Student: A tyrosine on one strand of the target, a PilZ domain-containing protein from Massilia, meets two loops of this nanobody.

The target is: MTVEQRNSLRRVIKTKALLALDGRGTDSGRTTDVGMDGLGINFPDPVDAGRPGYVRFTVLMEGQPSVVTARVKTQYCIFSQGEFKVGLQFMDLDQSASVVISRYLR

The starting nanobody is: EVQLQASGGGLVQAGGSLRLSCAASRSISTMLKLGWYRQAPGKQRELVASITRSGSLRYPDSVKGRFAISRDNAENTVYLQMNSLKPEDTAVYYCNTLDPELRDFWGQGTQVTVSS

In silico complex, binder last:
Amino acid sequence: MTVEQRNSLRRVIKTKALLALDGRGTDSGRTTDVGMDGLGINFPDPVDAGRPGYVRFTVLMEGQPSVVTARVKTQYCIFSQGEFKVGLQFMDLDQSASVVISRYLR
Amino acid sequence: EVQLQASGGGLVQAGGSLRLSCAASRSISTMLKLGWYRQAPGKQRELVASITRSGSLRYPDSVKGRFAISRDNAENTVYLQMNSLKPEDTAVYYCNTLDPELRDFWGQGTQVTVSS
């Protein structure tokens, strides 16, 4: 598995998340998938691309919840099936968040 | 709960300078992000400057090189130094904090008016 393949690896994750985009306040949404490079989230409202912010979501592994808070930037926003799928790029993961996500992807 | 008190606005001639202050009722050292936003009549609120807990700075192109955000953690105060002011900088300026649980707190704003 190459570094590019590891960075593109995505796993389904369906949980509630908080998204605090600069200037927009904090909204909740539902995650769709996660990888080492980012997170997919569904929202009822659109967001513009290139907007920085923070996301907070829970990763459940073997019955143990771990909360991840990460700095993000919006990459895309696609209308599909009555809602908006927003792609978030992780800007800098701290070590604890990186370990949690890496373990979840195995 | 965080209360934010913005001050330092006023009337200034184009080319002039102002320094805005935002006093916080609680420690700002643990906040994830501190920011200044502005809203002119009939326009959407926009980012003017932000600083993260790690010190990462962000400015839109319209103010880059003219405005500087800073903080004094000991005084729980956020500043916005505004230089080379233009009439298009006229707006109400708001300070904002984001805490570790992603709760937003906003100040009431202070008016800045730049005459030509």

Tutor: That is target Tyr54. Numbering runs sequentially along each chain, without an antibody scheme. All structures and mutation effects here are computed, not measured. Each candidate mutates the template, our best nanobody so far, and the contact partners we name are the target's.

Student: Lys33 in CDR1 forms a salt bridge with target Asp22. Leu102 in CDR3 rests against Leu18, Ala20, Tyr54, Val55 and Arg56. What do Lys33→Glu and Leu102→Gln do to affinity?

Tutor: They lower predicted affinity sharply, leaving no reliable pose. Glutamate may repel Asp22, and glutamine may suit the largely nonpolar patch poorly.

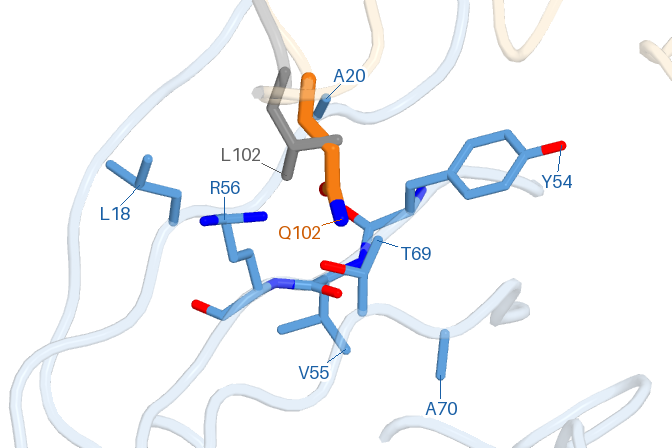
Leu102→Gln overlaid on the template's pose near target Leu18 and Tyr54, with the old side chain gray, the new orange and target residues blue. In every panel, a dashed line is a polar contact in that particular model; some don't hold up in repeat predictions, and the text doesn't count them.

Student: Leu98 in CDR3 contacts target Ala20 and Tyr54. Is Leu98→Ile predicted to bind more strongly?

Tutor: No, far more weakly, and its placement is uncertain. Isoleucine is equally hydrophobic, so branching nearer the backbone probably spoils the fit.

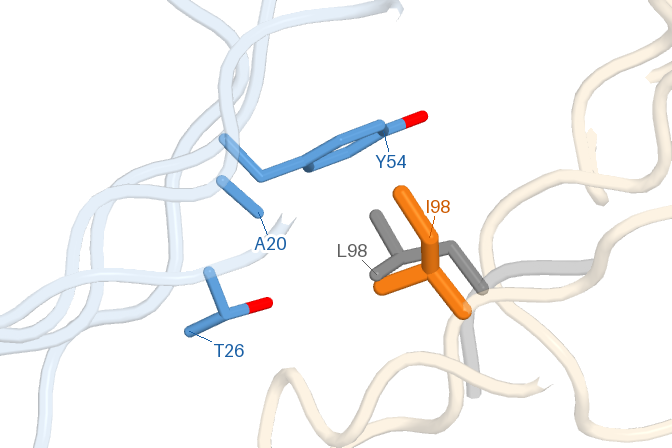
Leu98→Ile beside target Ala20, Thr26 and Tyr54.

Student: Leu32 in CDR1 lies against target Tyr54, with a backbone hydrogen bond to it. Ser56 in CDR2 grazes Arg71. Are Leu32→Tyr and Ser56→Asn likely to reinforce the interaction?

Tutor: No, they likely undermine it badly. No dependable pose emerges. The added ring could crowd Tyr54, though either mutation may be responsible.

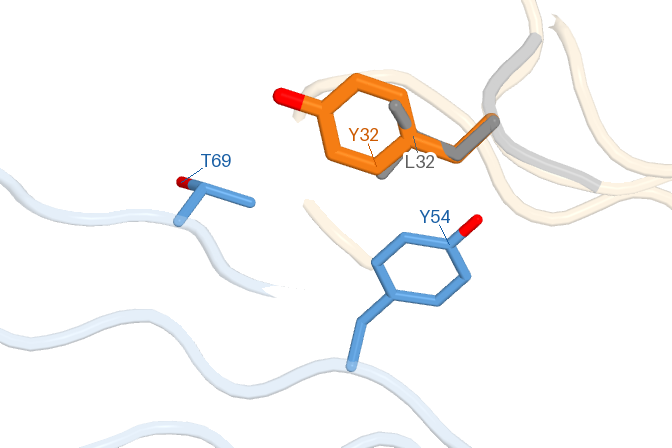
Leu32→Tyr overlaid on the template's pose near target Tyr54 and Thr69.

Student: Return to Lys33, paired with target Asp22, and Leu102, on the nonpolar patch. True or false: Lys33→Asn with Leu102→Lys would outperform the template.

Tutor: False, it is predicted to fall far short, with no settled pose. Asparagine cannot form the salt bridge, and lysine would bring positive charge near target Arg56.

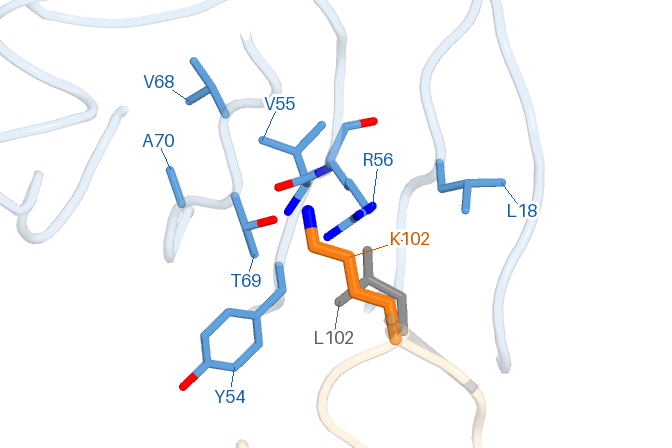
Leu102→Lys overlaid on the template's pose near target Leu18, Tyr54 and Arg56.

Student: The nanobody's Ser54, in CDR2, has no steady partner. Does Ser54→Lys improve binding over the template?

Tutor: Yes, predicted binding improves. Lysine forms a salt bridge with target Asp92, which serine was presumably too short to reach. This becomes the template.

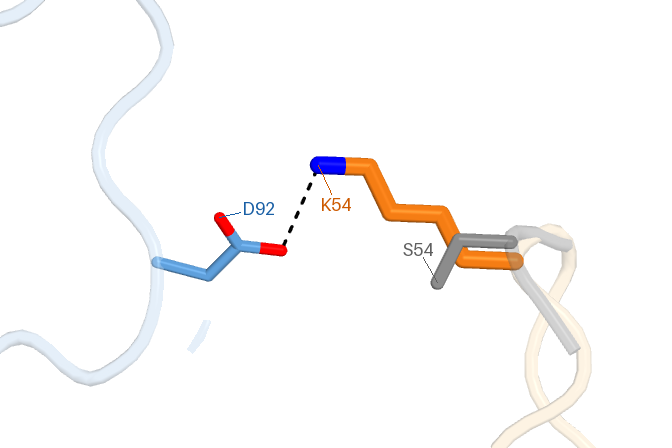
Ser54→Lys beside target Asp92.

Student: What does Leu98→Phe, at the contact with target Ala20 and Tyr54, do to affinity?

Tutor: Predicted affinity drops steeply, and the pose is unresolved. With isoleucine also disfavored, this spot seems to need leucine's particular shape.

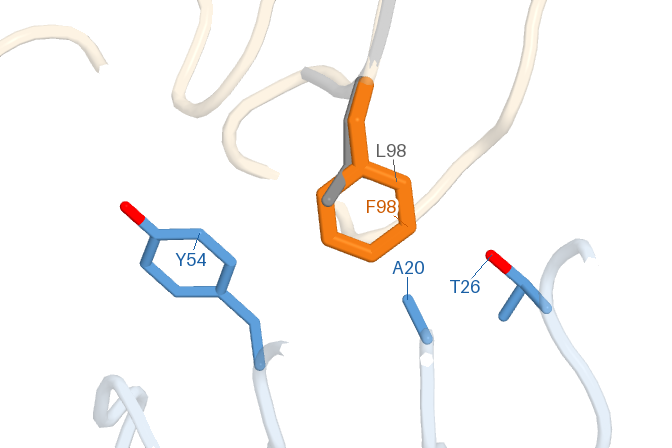
Leu98→Phe overlaid on the template's pose near target Ala20 and Tyr54.

Student: Lys54 now pairs with target Asp92, and Leu102 still covers its patch. Is Lys54→Asn with Leu102→Thr predicted to bind more strongly?

Tutor: No, much more weakly, without a credible pose. The charge pair is impossible and threonine offers less nonpolar surface, but their effects cannot be separated.

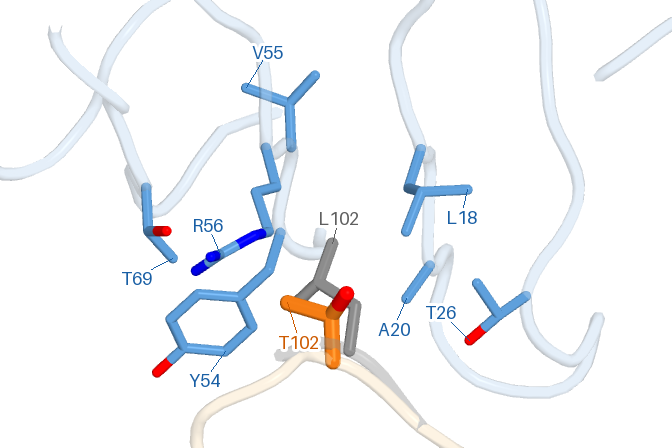
Leu102→Thr overlaid on the template's pose near target Leu18, Ala20 and Tyr54.

Student: Asp104 in CDR3 just brushes target Gly25 and Thr26. Is Asp104→Asn likely to reinforce the interaction?

Tutor: Yes, likely so. Asparagine hydrogen-bonds to Thr26, perhaps because its neutral amide can donate as well as accept. We carry it forward.

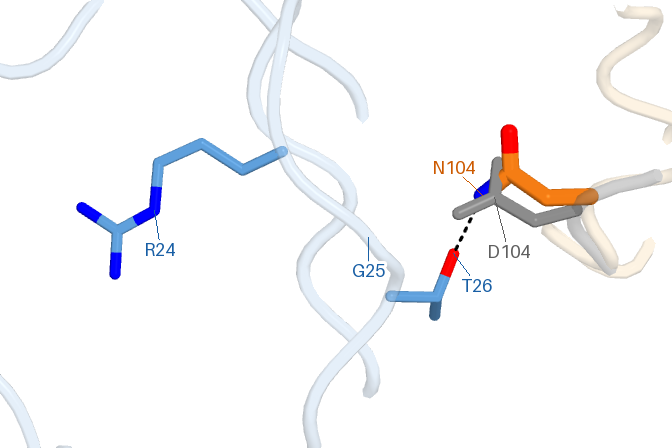
Asp104→Asn beside target Arg24, Gly25 and Thr26.

Student: In CDR3, Pro100 makes a backbone hydrogen bond to target Arg56, and Leu102 makes one to Thr26 alongside its packing. True or false: Pro100→Val with Leu102→Ile would outperform the template.

Tutor: False, it is expected to do far worse. Both bonds persist, and isoleucine even adds packing against Leu19 and Thr26, so the contacts don't explain it. Losing proline's rigidity is one possibility.

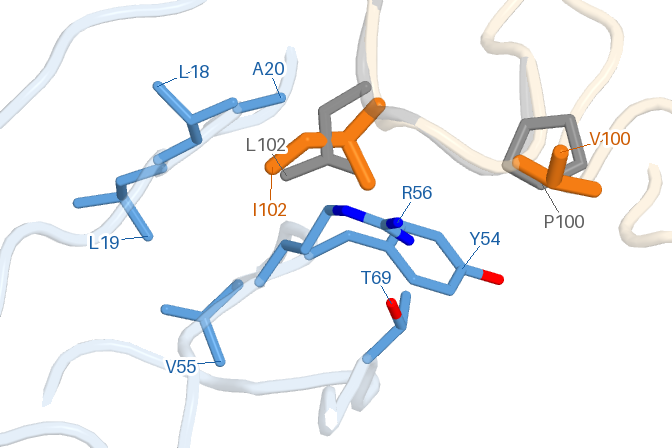
Pro100→Val and Leu102→Ile near target Leu18, Leu19, Tyr54 and Arg56.

Student: Leu32 and Leu98 both touch target Tyr54. Do Leu32→Phe and Leu98→Phe improve on the template?

Tutor: No, predicted binding declines greatly, and no clear pose remains. Leu98→Phe was already damaging alone, so we learn little about position 32.

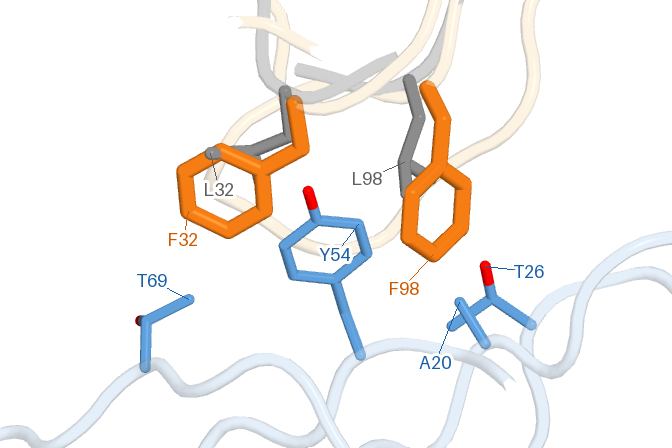
Leu32→Phe and Leu98→Phe overlaid on the template's pose near target Ala20, Tyr54 and Thr69.

Student: Glu101 in CDR3 skims target Leu18 and Arg56, next to the closely packed Leu102. What do Glu101→Arg and Leu102→Met do to affinity?

Tutor: They lower it in the prediction. Methionine keeps leucine's contacts and adds Leu19, while nanobody Leu32 gains Thr69. Arginine only skims the same pair, possibly repelled by Arg56, but the cause is unclear.

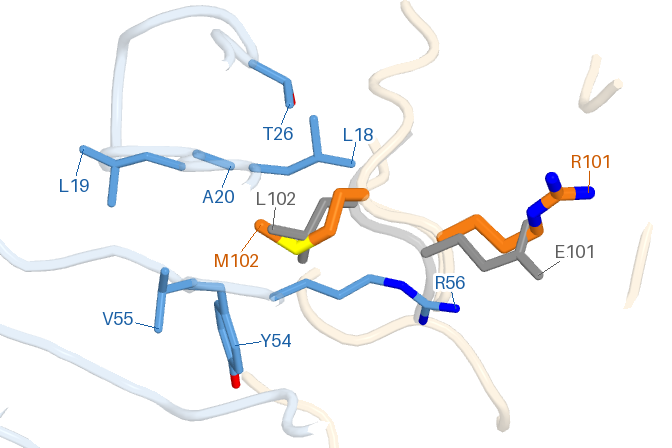
Glu101→Arg and Leu102→Met near target Leu18, Leu19, Tyr54 and Arg56.

Student: Asn104 and Leu102's backbone both bond to target Thr26. Is Leu102→Met with Asn104→Leu predicted to bind more strongly?

Tutor: No, far more weakly, with no trustworthy pose. Leucine cannot replace asparagine's side-chain hydrogen bond, and methionine may add to the cost.

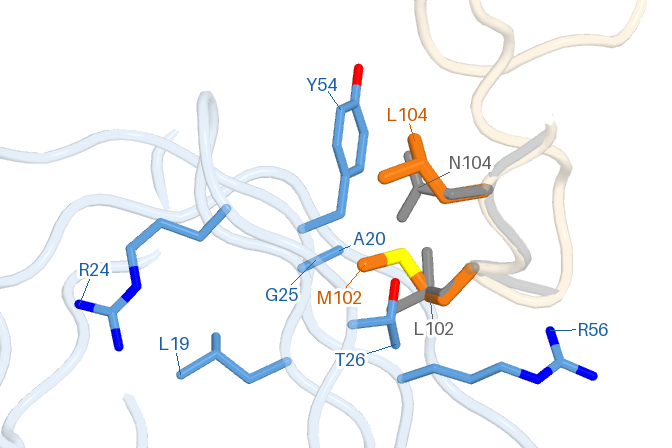
Leu102→Met and Asn104→Leu overlaid on the template's pose near target Thr26 and Tyr54.

Student: Lys33 pairs with target Asp22, while Ser56 has no steady contact in this template. Are Lys33→Arg and Ser56→Glu likely to reinforce the interaction?

Tutor: Yes, likely reinforced, and both are kept. Arg33 retains the Asp22 salt bridge and Glu56 forms one with Arg71. Each also sits near a like charge, but the paired charges plausibly compensate. Nanobody Arg58 trades its Asp22 salt bridge for packing, and Glu101 settles against target Arg56.

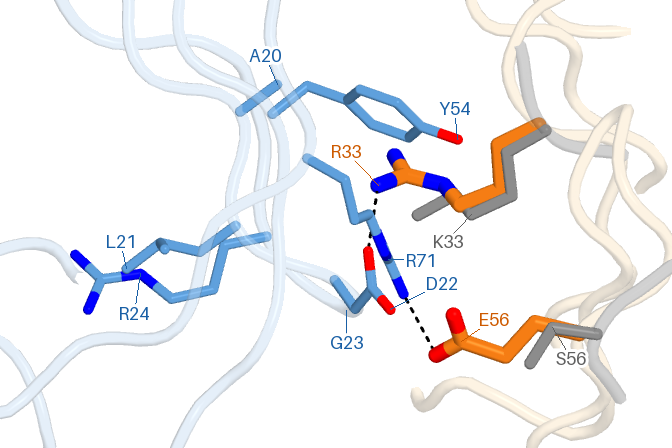
Lys33→Arg and Ser56→Glu near target Ala20, Asp22 and Arg71.

Student: Met31 in CDR1 has no regular partner. Arg58 in CDR2 touches target Asp22 and Pro52, close to Arg51. True or false: Met31→Leu with Arg58→Gly would outperform the template.

Tutor: True, according to the prediction, so this is the new template. Neither new residue makes steady contact. Relief of repulsion from Arg51 may help, although Leu31 could act indirectly.

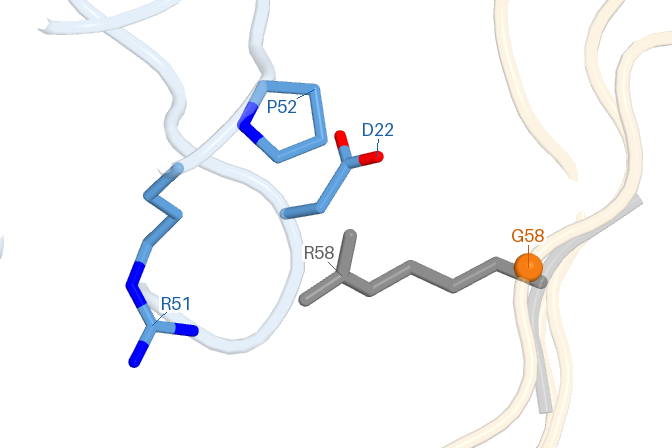
Arg58→Gly near target Asp22, Arg51 and Pro52.

Student: Arg33 now bonds to the backbone of target Ala20 as well as pairing with Asp22. Does Arg33→Trp improve on the template?

Tutor: No, modelled binding declines heavily. Tryptophan hydrogen-bonds to Asp22 and lies against it and Tyr54, but that apparently cannot replace the salt bridge and the Ala20 bond.

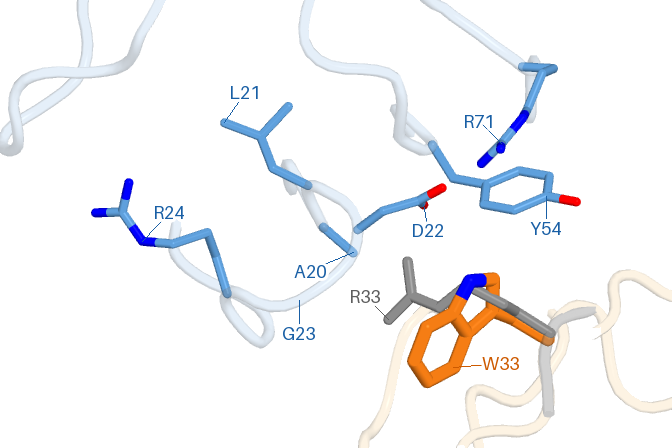
Arg33→Trp near target Ala20, Asp22 and Tyr54.

Student: What does Lys54→His, at the salt bridge with target Asp92, do to affinity?

Tutor: Nothing meaningful; predicted affinity holds steady, and lysine stays. Histidine hardly reaches Asp92, so the bridge seems dispensable here and may not fully explain lysine's earlier gain.

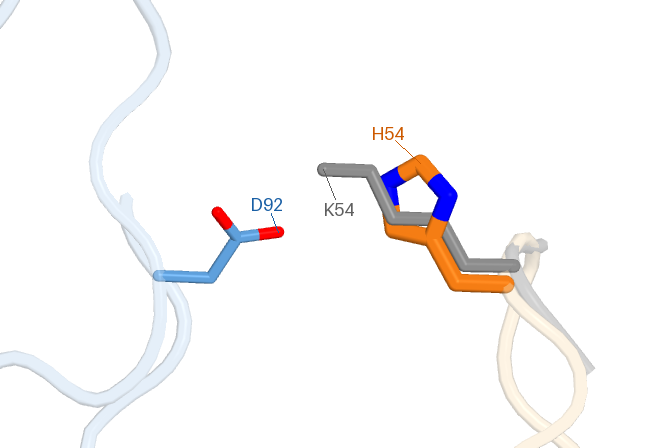
Lys54→His beside target Asp92.

Student: Glu101 only lightly touches target Leu18 and Arg56 in this template. Is Glu101→Gln predicted to bind more strongly?

Tutor: No, it appears comparable, so glutamate stays. Glutamine rests against Arg56, and the tie suggests that negative charge is unnecessary here.

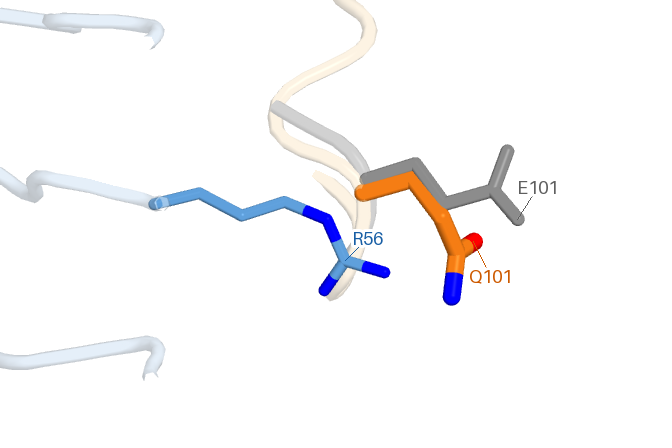
Glu101→Gln beside target Arg56.

Student: Arg33 engages target Ala20 and Asp22, and Asn104 engages Thr26. Are Arg33→Gly and Asn104→Ser likely to reinforce the interaction?

Tutor: No, they likely weaken it severely. Glycine merely grazes Tyr54 and serine has no steady contact, so both probably fall short of their former partners.

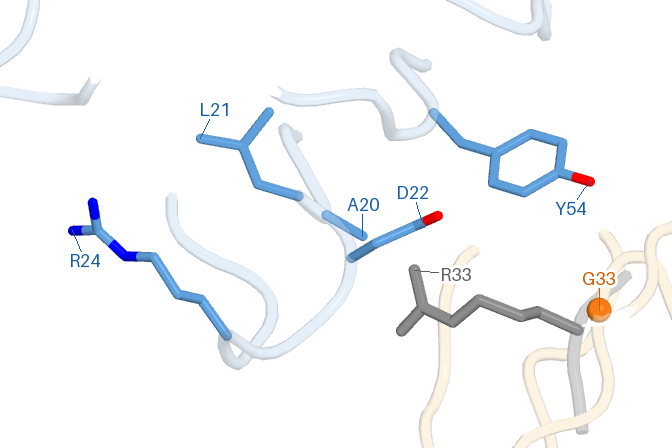
Arg33→Gly near target Ala20, Asp22 and Tyr54.

Student: Glu56 pairs with target Arg71, and Leu102 fills the patch by Tyr54. True or false: Glu56→Trp with Leu102→Asn would outperform the template.

Tutor: False, it is predicted to trail far behind, with no convincing pose. Losing the salt bridge, placing an amide on nonpolar surface, or both could account for that.

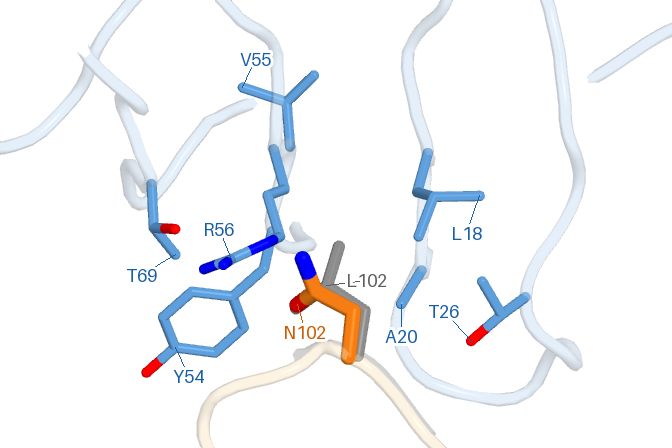
Leu102→Asn overlaid on the template's pose near target Leu18, Ala20 and Tyr54.

Student: Which design comes out best?

Tutor: The one carrying Met31→Leu, Lys33→Arg, Ser54→Lys, Ser56→Glu, Arg58→Gly and Asp104→Asn. It is predicted to bind far better than the start, with a confidently modelled interface.

Its sequence is: EVQLQASGGGLVQAGGSLRLSCAASRSISTLLRLGWYRQAPGKQRELVASITRKGELGYPDSVKGRFAISRDNAENTVYLQMNSLKPEDTAVYYCNTLDPELRNFWGQGTQVTVSS

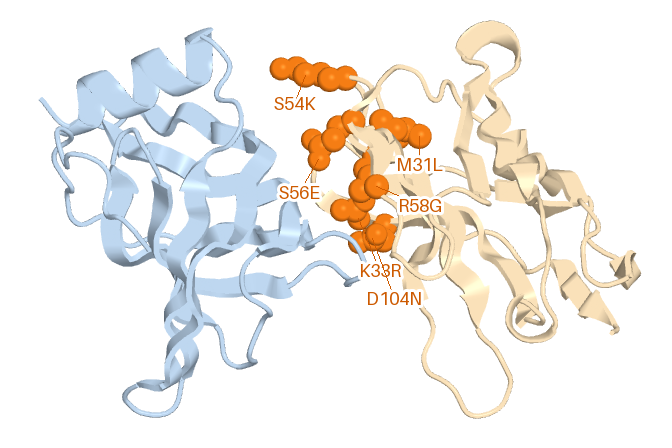
The final complex, with the target pale blue, the nanobody pale orange and side chains that differ from the start as orange spheres.

Student: What does this target want from a binder?

Tutor: The predictions favor nanobody Leu32, Leu98 and Leu102 around target Tyr54, with the latter two also covering Ala20. The evidence is firmest for Leu98, since the others only changed alongside another mutation. Pro100 adds a backbone bond to target Arg56, while framework Tyr37 and Leu47 rest against Gly23.

Around that core, they favor Arg33 facing target Asp22, Glu56 facing Arg71, and Asn104 bonding to Thr26. Position 54 accepts lysine or histidine near Asp92, and position 101 accepts glutamate or glutamine. Glycine at 58, introduced with Leu31, avoids a positive charge beside target Arg51.

They argue against reshaping Leu98, making position 102 polar, or removing the positive charge at 33. Even a hydrophobic replacement that adds contacts need not improve predicted binding.